Reshaping a minibinder against a UPF0225 protein

The target is the UPF0225 protein ENJ13_06400 from Gammaproteobacteria: MQTPPLTNCPCGSGRLFTHCCGQYFENESAPSSVEELMRSRYSAYTVNNGHYLLKTWHPATRPASLDLSQTEQCKWLGLAICSTREDADKASGIVEFIARYSAGNTVAVIHETSRFIKEEGRWYYVDGTISQPSQNSACPCHSGKKFKRCCGKQA

The starting design is a 69-residue minibinder: HFKVSDLRQIGVFGNPQLYVIEDKKSGEIIHVIVARDPSGELRSVIQLKDESLRSDVERVAEELARELQ

Here is the predicted structure of the unmutated complex.
């Protein structure tokens, strides 16, 4: 487990890790929004915190085990939250995001729309669907740039 | 001609299975994500630079998706 004492949070919020996602890892506190949960799960992947990932995964969709030993071959390069929606009536939420990563000197993205359910006051990740943005389309992150010049940029 | 690495542990986002494929001839690294679409059907997303490889990579991706059934 890495110890990022005075580090900006990997989730890209601009806050220090210990005041952002790190507060949830050790944890009596829980994320209060789907966006905070998604950011914290991304940060958990960057530091290989499988326990937090399984704890925040809804039991109905949770994998039996999570082997993070091979993620050392990948580097997480950043997270962009594209949109979020919460429906209080249904205790549910959606986050659309792009996570950038590299493997073998090639940069790629995961563009996912994730579903979340709130039970007993806590948000849980359920599942998600993926897509690939078109290279010449507006980047889903709403930067105003084409995808190939923004989240899809190689360098 | 392909070397396939399975990075399922990157399923950080739940559903997807991530594969990294190296074309041994050119050395190109190809990322294939296999996940369910909103209708529940398995699909693959292929991220490659050399479009001449797409047909071969699509065939490999279909085999990978079939193994997840």
């Amino acid at each position: 487990m890495q110890t990022p004492p005075l580090t900006n949070c990997p989730c890209g919020s601009g806050r220090l890790f210990t005041h952002c996602c790190g507060q949830y890892f050790e944890n009596e506190s829980a994320p209060s929004s789907v966006e905070e949960l998604m950011r914290s799960r991304y940060s958990a992947y960057t530091v290989n915190n499988g326990h937090y990932l399984l704890k925040t995964w809804h039991p109905a969709t949770r994998p039996a085990s999570l082997d993070l030993s091979q993620t050392e071959q990948c580097k997480w390069l950043g997270l962009a939250i594209c949109s979020t929606r919460e429906d209080a009536d249904k205790a549910s939420g959606i986050v659309e995001f792009i996570a950038r990563y590299s493997a073998g000197n090639t940069v790629a993205v995961i563009h996912e729309t994730s579903r979340f359910i709130k039970e007993e006051g806590r948000w849980y990740y359920v599942d998600g669907t993926i897509s690939q943005p078109s290279q010449n389309s507006a980047c889903p992150c709403h930067s105003g740039k084409k995808f190939k010049r923004c989240c899809g940029k190689q360098a | 001609h392909f070397k396939v690495s399975d990075l399922r542990q990157i399923g950080v986002f739940g559903n997807p299975q991530l594969y990294v494929i190296e074309d041994k001839k050119s050395g190109e690294i190809i990322h294939v994500i296999v996940a369910r679409d909103p209708s529940g059907e398995l699909r693959s997303v292929i991220q490659l630079k050399d479009e001449s490889l797409r047909s071969d990579v699509e065939r490999v991706a279909e085999e990978l998706a079939r193994e997840l059934q």

The site spans target helices bearing M38, Y42 and Y45, strands bearing W76, F97, Y101, I110 and Y125, and nearby loops. It offers both oily surfaces and hydrogen bond partners. Every structure and binding effect described here is computed, with nothing measured. Each variant is made from the best design so far, called the parent.

We begin with G14→E, in a binder loop. The starting design has no reliable placement on the target, so the glycine's contacts are unknown. Against the parent, predicted binding is weaker. The variant cannot be placed either, leaving the cause open.

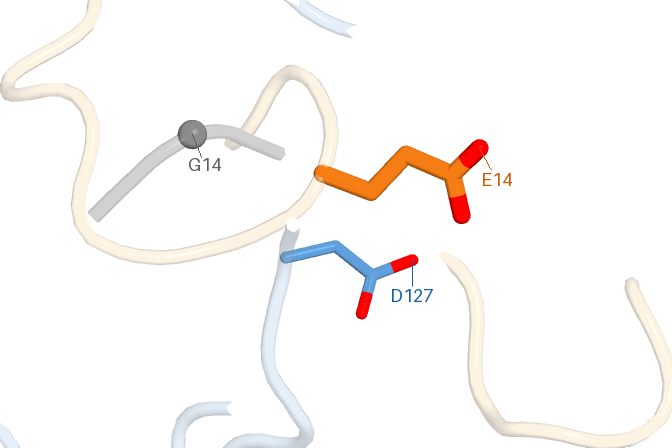
G14→E near target D127, with the old binder laid onto the new pose, the old residue gray, the new one orange and the target blue. Here and below, any dashes link polar atoms that lie close in one sampled model; the text counts only contacts that most of the models share.

H31→Y alters the binder's third strand, again with no known contacts. This variant's affinity probably sinks below the parent's. It too lacks a dependable pose to explain the result.

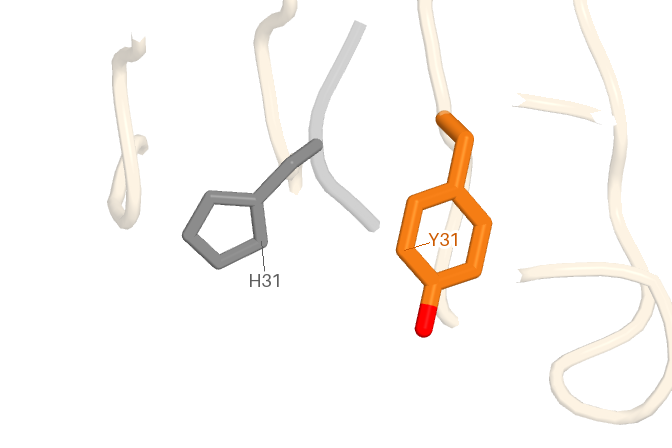
H31→Y, with the old binder laid onto the new pose and no target residue close enough to draw.

V12→I adds one carbon to a first-strand valine whose partners are also unknown. According to the prediction, it makes the binder better at holding the target. A defined pose appears, with I12 against target Y42, Y45 and W76. The larger side chain likely fills this aromatic patch more fully, and the variant becomes the parent.

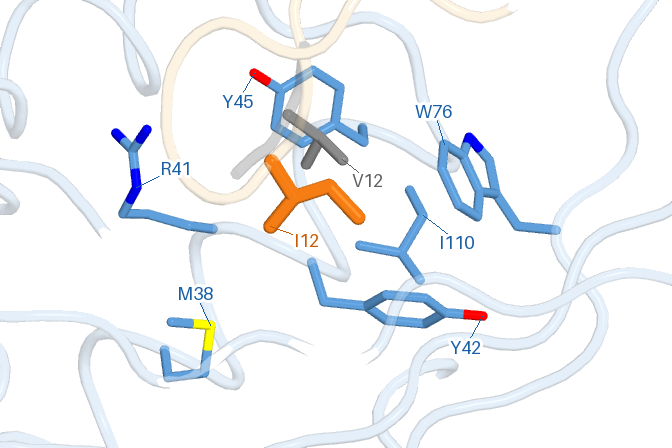
V12→I among target M38, R41, Y42, Y45, W76 and I110.

Next is I10→T + R36→F + Q47→G. In the parent, I10 rests on target L66 and R36 grazes target G128, while Q47 hydrogen bonds to the target's V107 backbone and lies against its A108 and Q132. If we introduce all three, we can expect far looser binding. The pose becomes uncertain, and no single substitution can be blamed.

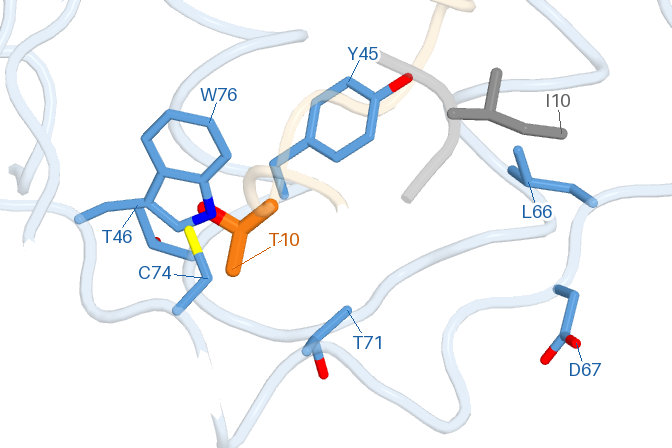
I10→T laid onto the earlier pose, near target Y45, L66, C74 and W76.

Q47→N alone shortens that fourth-strand glutamine beside target V107, A108 and Q132. Here, predicted binding gets much worse, and no clear pose survives. Asparagine keeps the amide but is one carbon shorter, which suggests that reach matters.

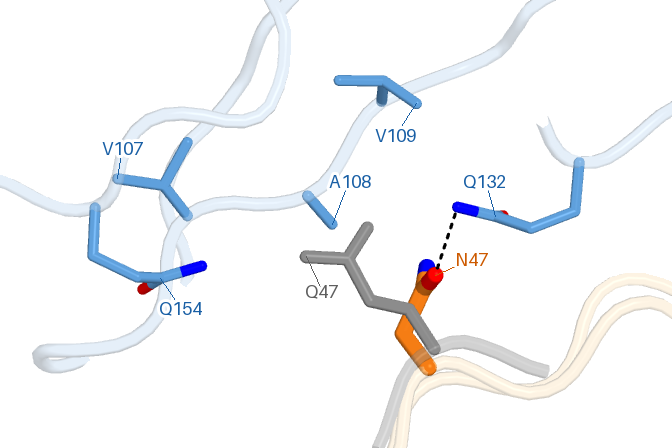
Q47→N beside target V107, A108, V109, Q132 and Q154.

L7→R + G14→A + R36→Q replaces a leucine touching target Q73, a glycine whose backbone bonds to target Y125, and the arginine near target G128. Compared with the parent, modelled binding is about equivalent. R7 has no lasting partner, A14 brushes target W57 and T61, and Q36 still grazes target G128. Binder F13 loses target M38 and F97, and binder H31 loses its bond to target T106. Why these losses cost so little is unclear. The parent stays.

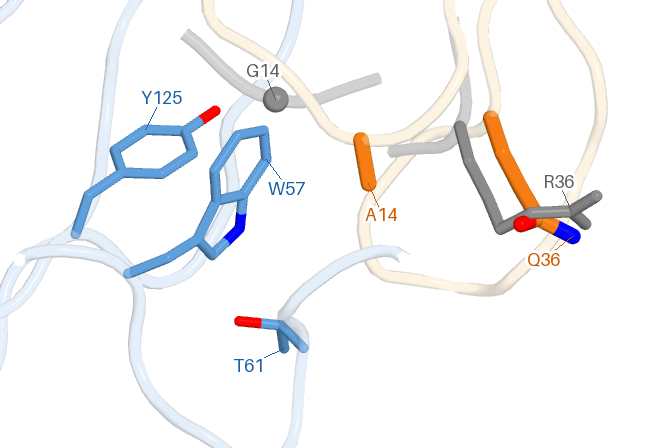
G14→A and R36→Q, with target W57, T61 and Y125.

Q9→R + F13→M + Q47→A changes Q47 along with Q9, which lies on target T71 and C74, and F13, which meets target M38, F97, E112 and Y125. The variant's affinity probably falls far below the parent's. It has no trustworthy pose. Losing the ring or either amide could contribute.

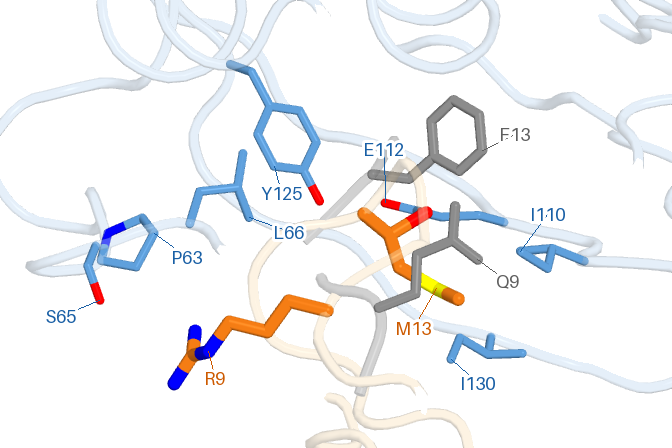
F13→M and Q9→R, with target residues including L66, I110, E112 and Y125.

L18→V + V45→I + Q47→S again replaces Q47, together with L18, which touches target Y101, and V45, which covers target I130, S131 and Q132. The prediction makes this binder much worse at holding the target, with no settled placement. Serine may be too short at position 47, as asparagine seems to be, though the other substitutions could also hurt.

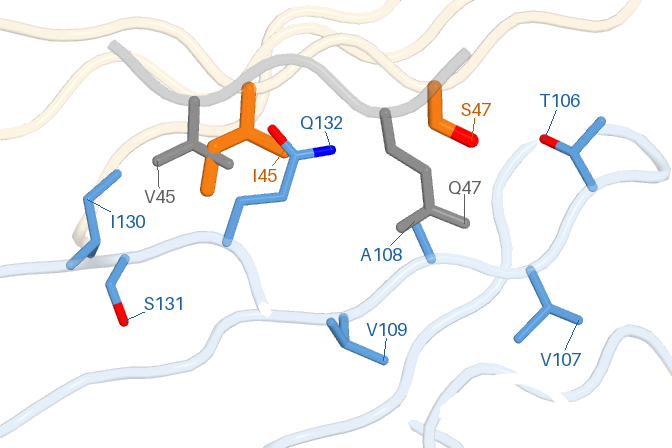
Q47→S and V45→I near target V107, A108, V109, I130 and Q132.

K49→R changes a binder loop residue with no persistent target contact. If we introduce it, we should see roughly steady binding in the model. Arginine keeps the charge and likewise finds no stable partner, so the parent is retained.

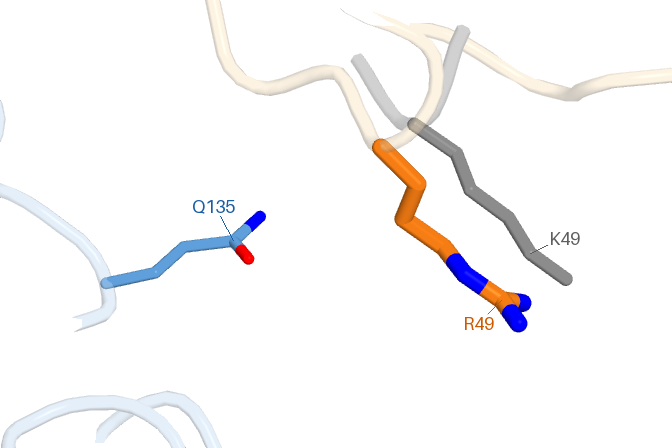
K49→R near target Q135.

K49→L makes the same unengaged lysine hydrophobic. This time, computed binding gets better. L49 has no steady contact either, but binder I10 gains target W76 while binder H31 lets go of target Y101. The benefit may be indirect, since the contacts give no clear reason. The new parent carries V12→I + K49→L.

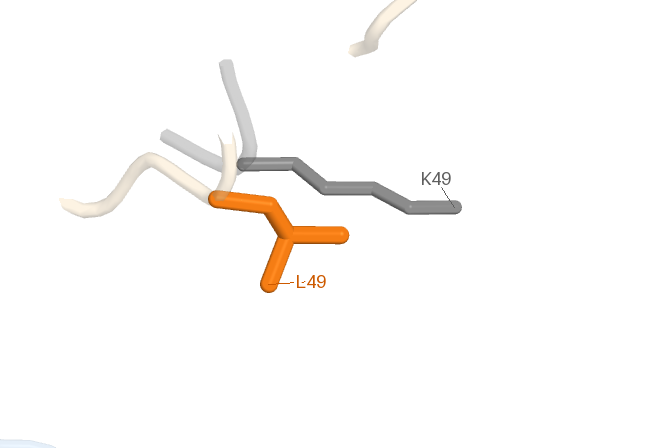
K49→L, with no target residue close enough to draw.

Q9→L replaces a glutamine that now only skims target D67 and L68. Relative to the parent, predicted binding is far weaker. The pose is no longer reliable, a larger effect than those faint contacts explain.

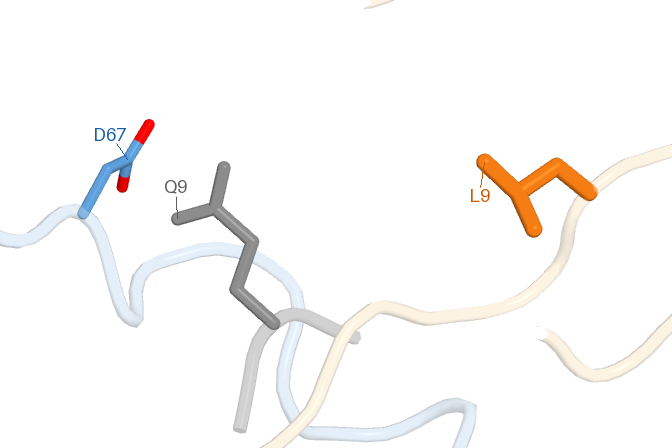
Q9→L laid onto the earlier pose, beside target D67.

I46→E puts a charge on the fourth strand, where isoleucine just brushes target Q132. Affinity probably drops far below the parent's, and the placement becomes doubtful. Isoleucine suits strands, so it may support the binder's own fold between V45 and Q47.

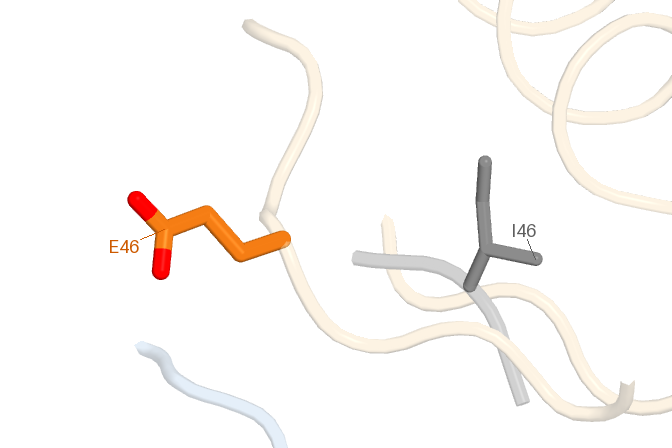
I46→E laid onto the earlier pose, with no target residue close enough to draw.

Q47→I replaces a glutamine that now lies against target A108 and Q132 and hydrogen bonds to the target's Q132 and V109 backbone. By the prediction, the binder becomes far worse at holding on. No firm pose remains. Isoleucine's side chain cannot hydrogen bond, so oily bulk alone seems insufficient here.

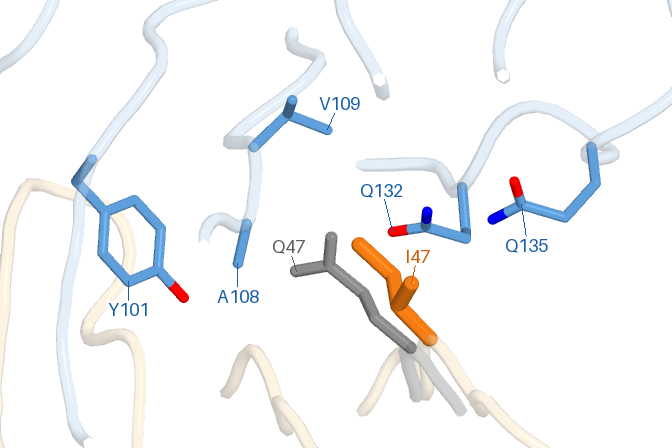
Q47→I laid onto the earlier pose, near target Y101, A108, V109 and Q132.

Now consider I12→L + G14→V + V45→I. I12 contacts target M38, Y45 and F97, with backbone bonds to target Y45 and Y125. G14's backbone also bonds to target Y125, and V45 rests on target I130 and S131. With these introduced, we expect much looser binding. The pose is unresolved. Altered branching or a crowded loop could be responsible, but the effects cannot be separated.

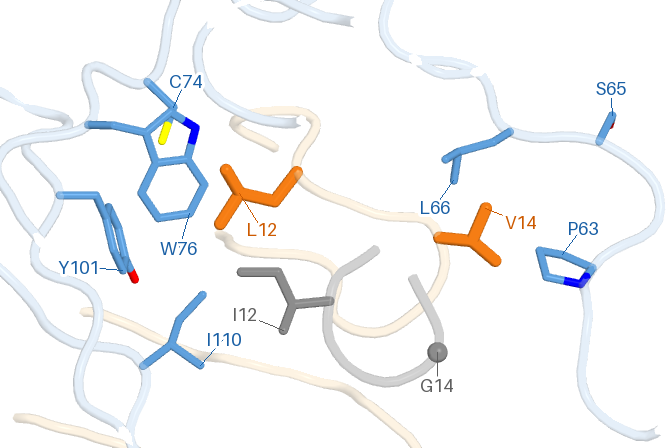
I12→L and G14→V laid onto the earlier pose, near target L66, W76, Y101 and I110.

R36→S trims the third-strand arginine that grazes target G128. In this case, modelled binding gets far worse and the pose turns uncertain. So light a contact does not explain it. Since glutamine is tolerated in an earlier combination, a long polar side chain may matter more than charge.

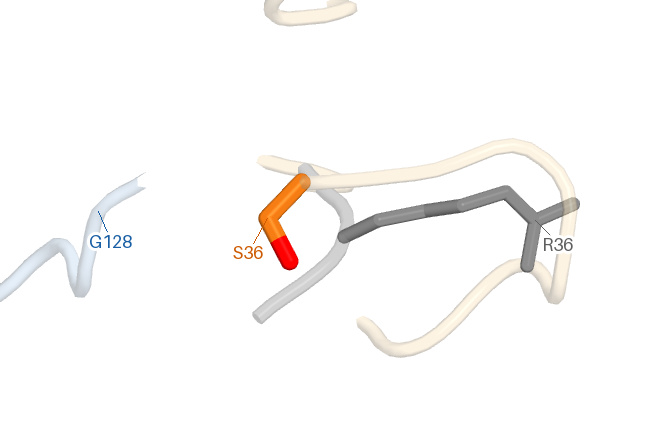
R36→S laid onto the earlier pose, beside target G128.

In V4→L + G11→A + A35→S, the old V4 has no steady partner, G11's backbone bonds to target Y45, and A35 sits on target I130. Versus the parent, predicted binding is far stronger, and all three substitutions are kept. L4 stays unengaged, A11 meets target C74, and S35 remains on target I130. The pose shifts: binder I12 leaves target Y45 and gains target L66, while binder F13 gains target W76 and A99. Binder L7 and I10 lose target Q73 and W76, respectively. A better seat for F13's ring may explain the gain, though no one substitution can take the credit.

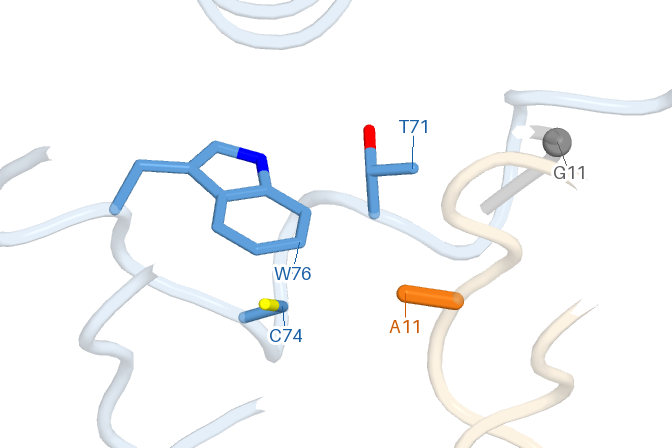
G11→A near target T71, C74 and W76, with the old binder laid onto the new pose.

The best design overall carries V4→L + G11→A + V12→I + A35→S + K49→L, has a confidently modelled interface, and is predicted to bind far better than the start: HFKLSDLRQIAIFGNPQLYVIEDKKSGEIIHVIVSRDPSGELRSVIQLLDESLRSDVERVAEELARELQ

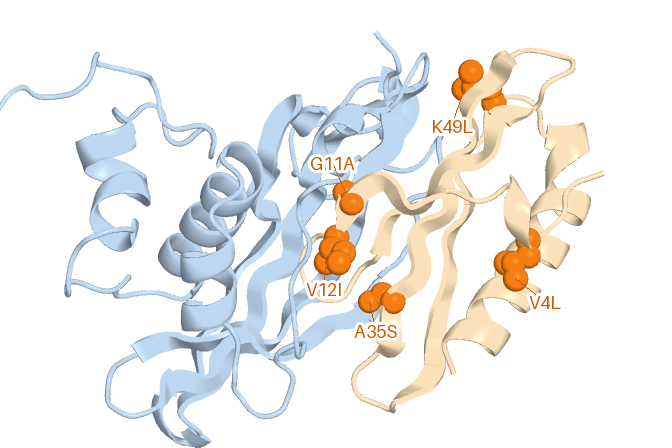
The final complex, with the target pale blue, the binder pale orange and side chains that differ from the start as orange spheres.

For this target, the predictions favor a hydrophobic center edged by hydrogen bonds. Binder F13 supplies an aromatic ring among target M38, Y42, Y45, W76, F97, A99 and I110, although it is never tested alone. Beside it, isoleucine is favored over valine at binder position 12, and small residues occupy 11 and 14. The binder's oily L18 and I33 cover target Y101 and I110, V45 lies along target I130 to Q132, and H31 hydrogen bonds to target Y101 and T106.

The clearest preference is for glutamine at binder position 47, whose amide reaches the target's V109 backbone and Q132. Every variant replacing it is predicted to bind far worse. Leucine is favored over lysine at 49, where it ends up against target T106 and Q154. The predictions also argue against G14→E and H31→Y, at least in the starting design, and against Q9→L, I46→E and R36→S, which show that a residue making little contact is not necessarily free to change.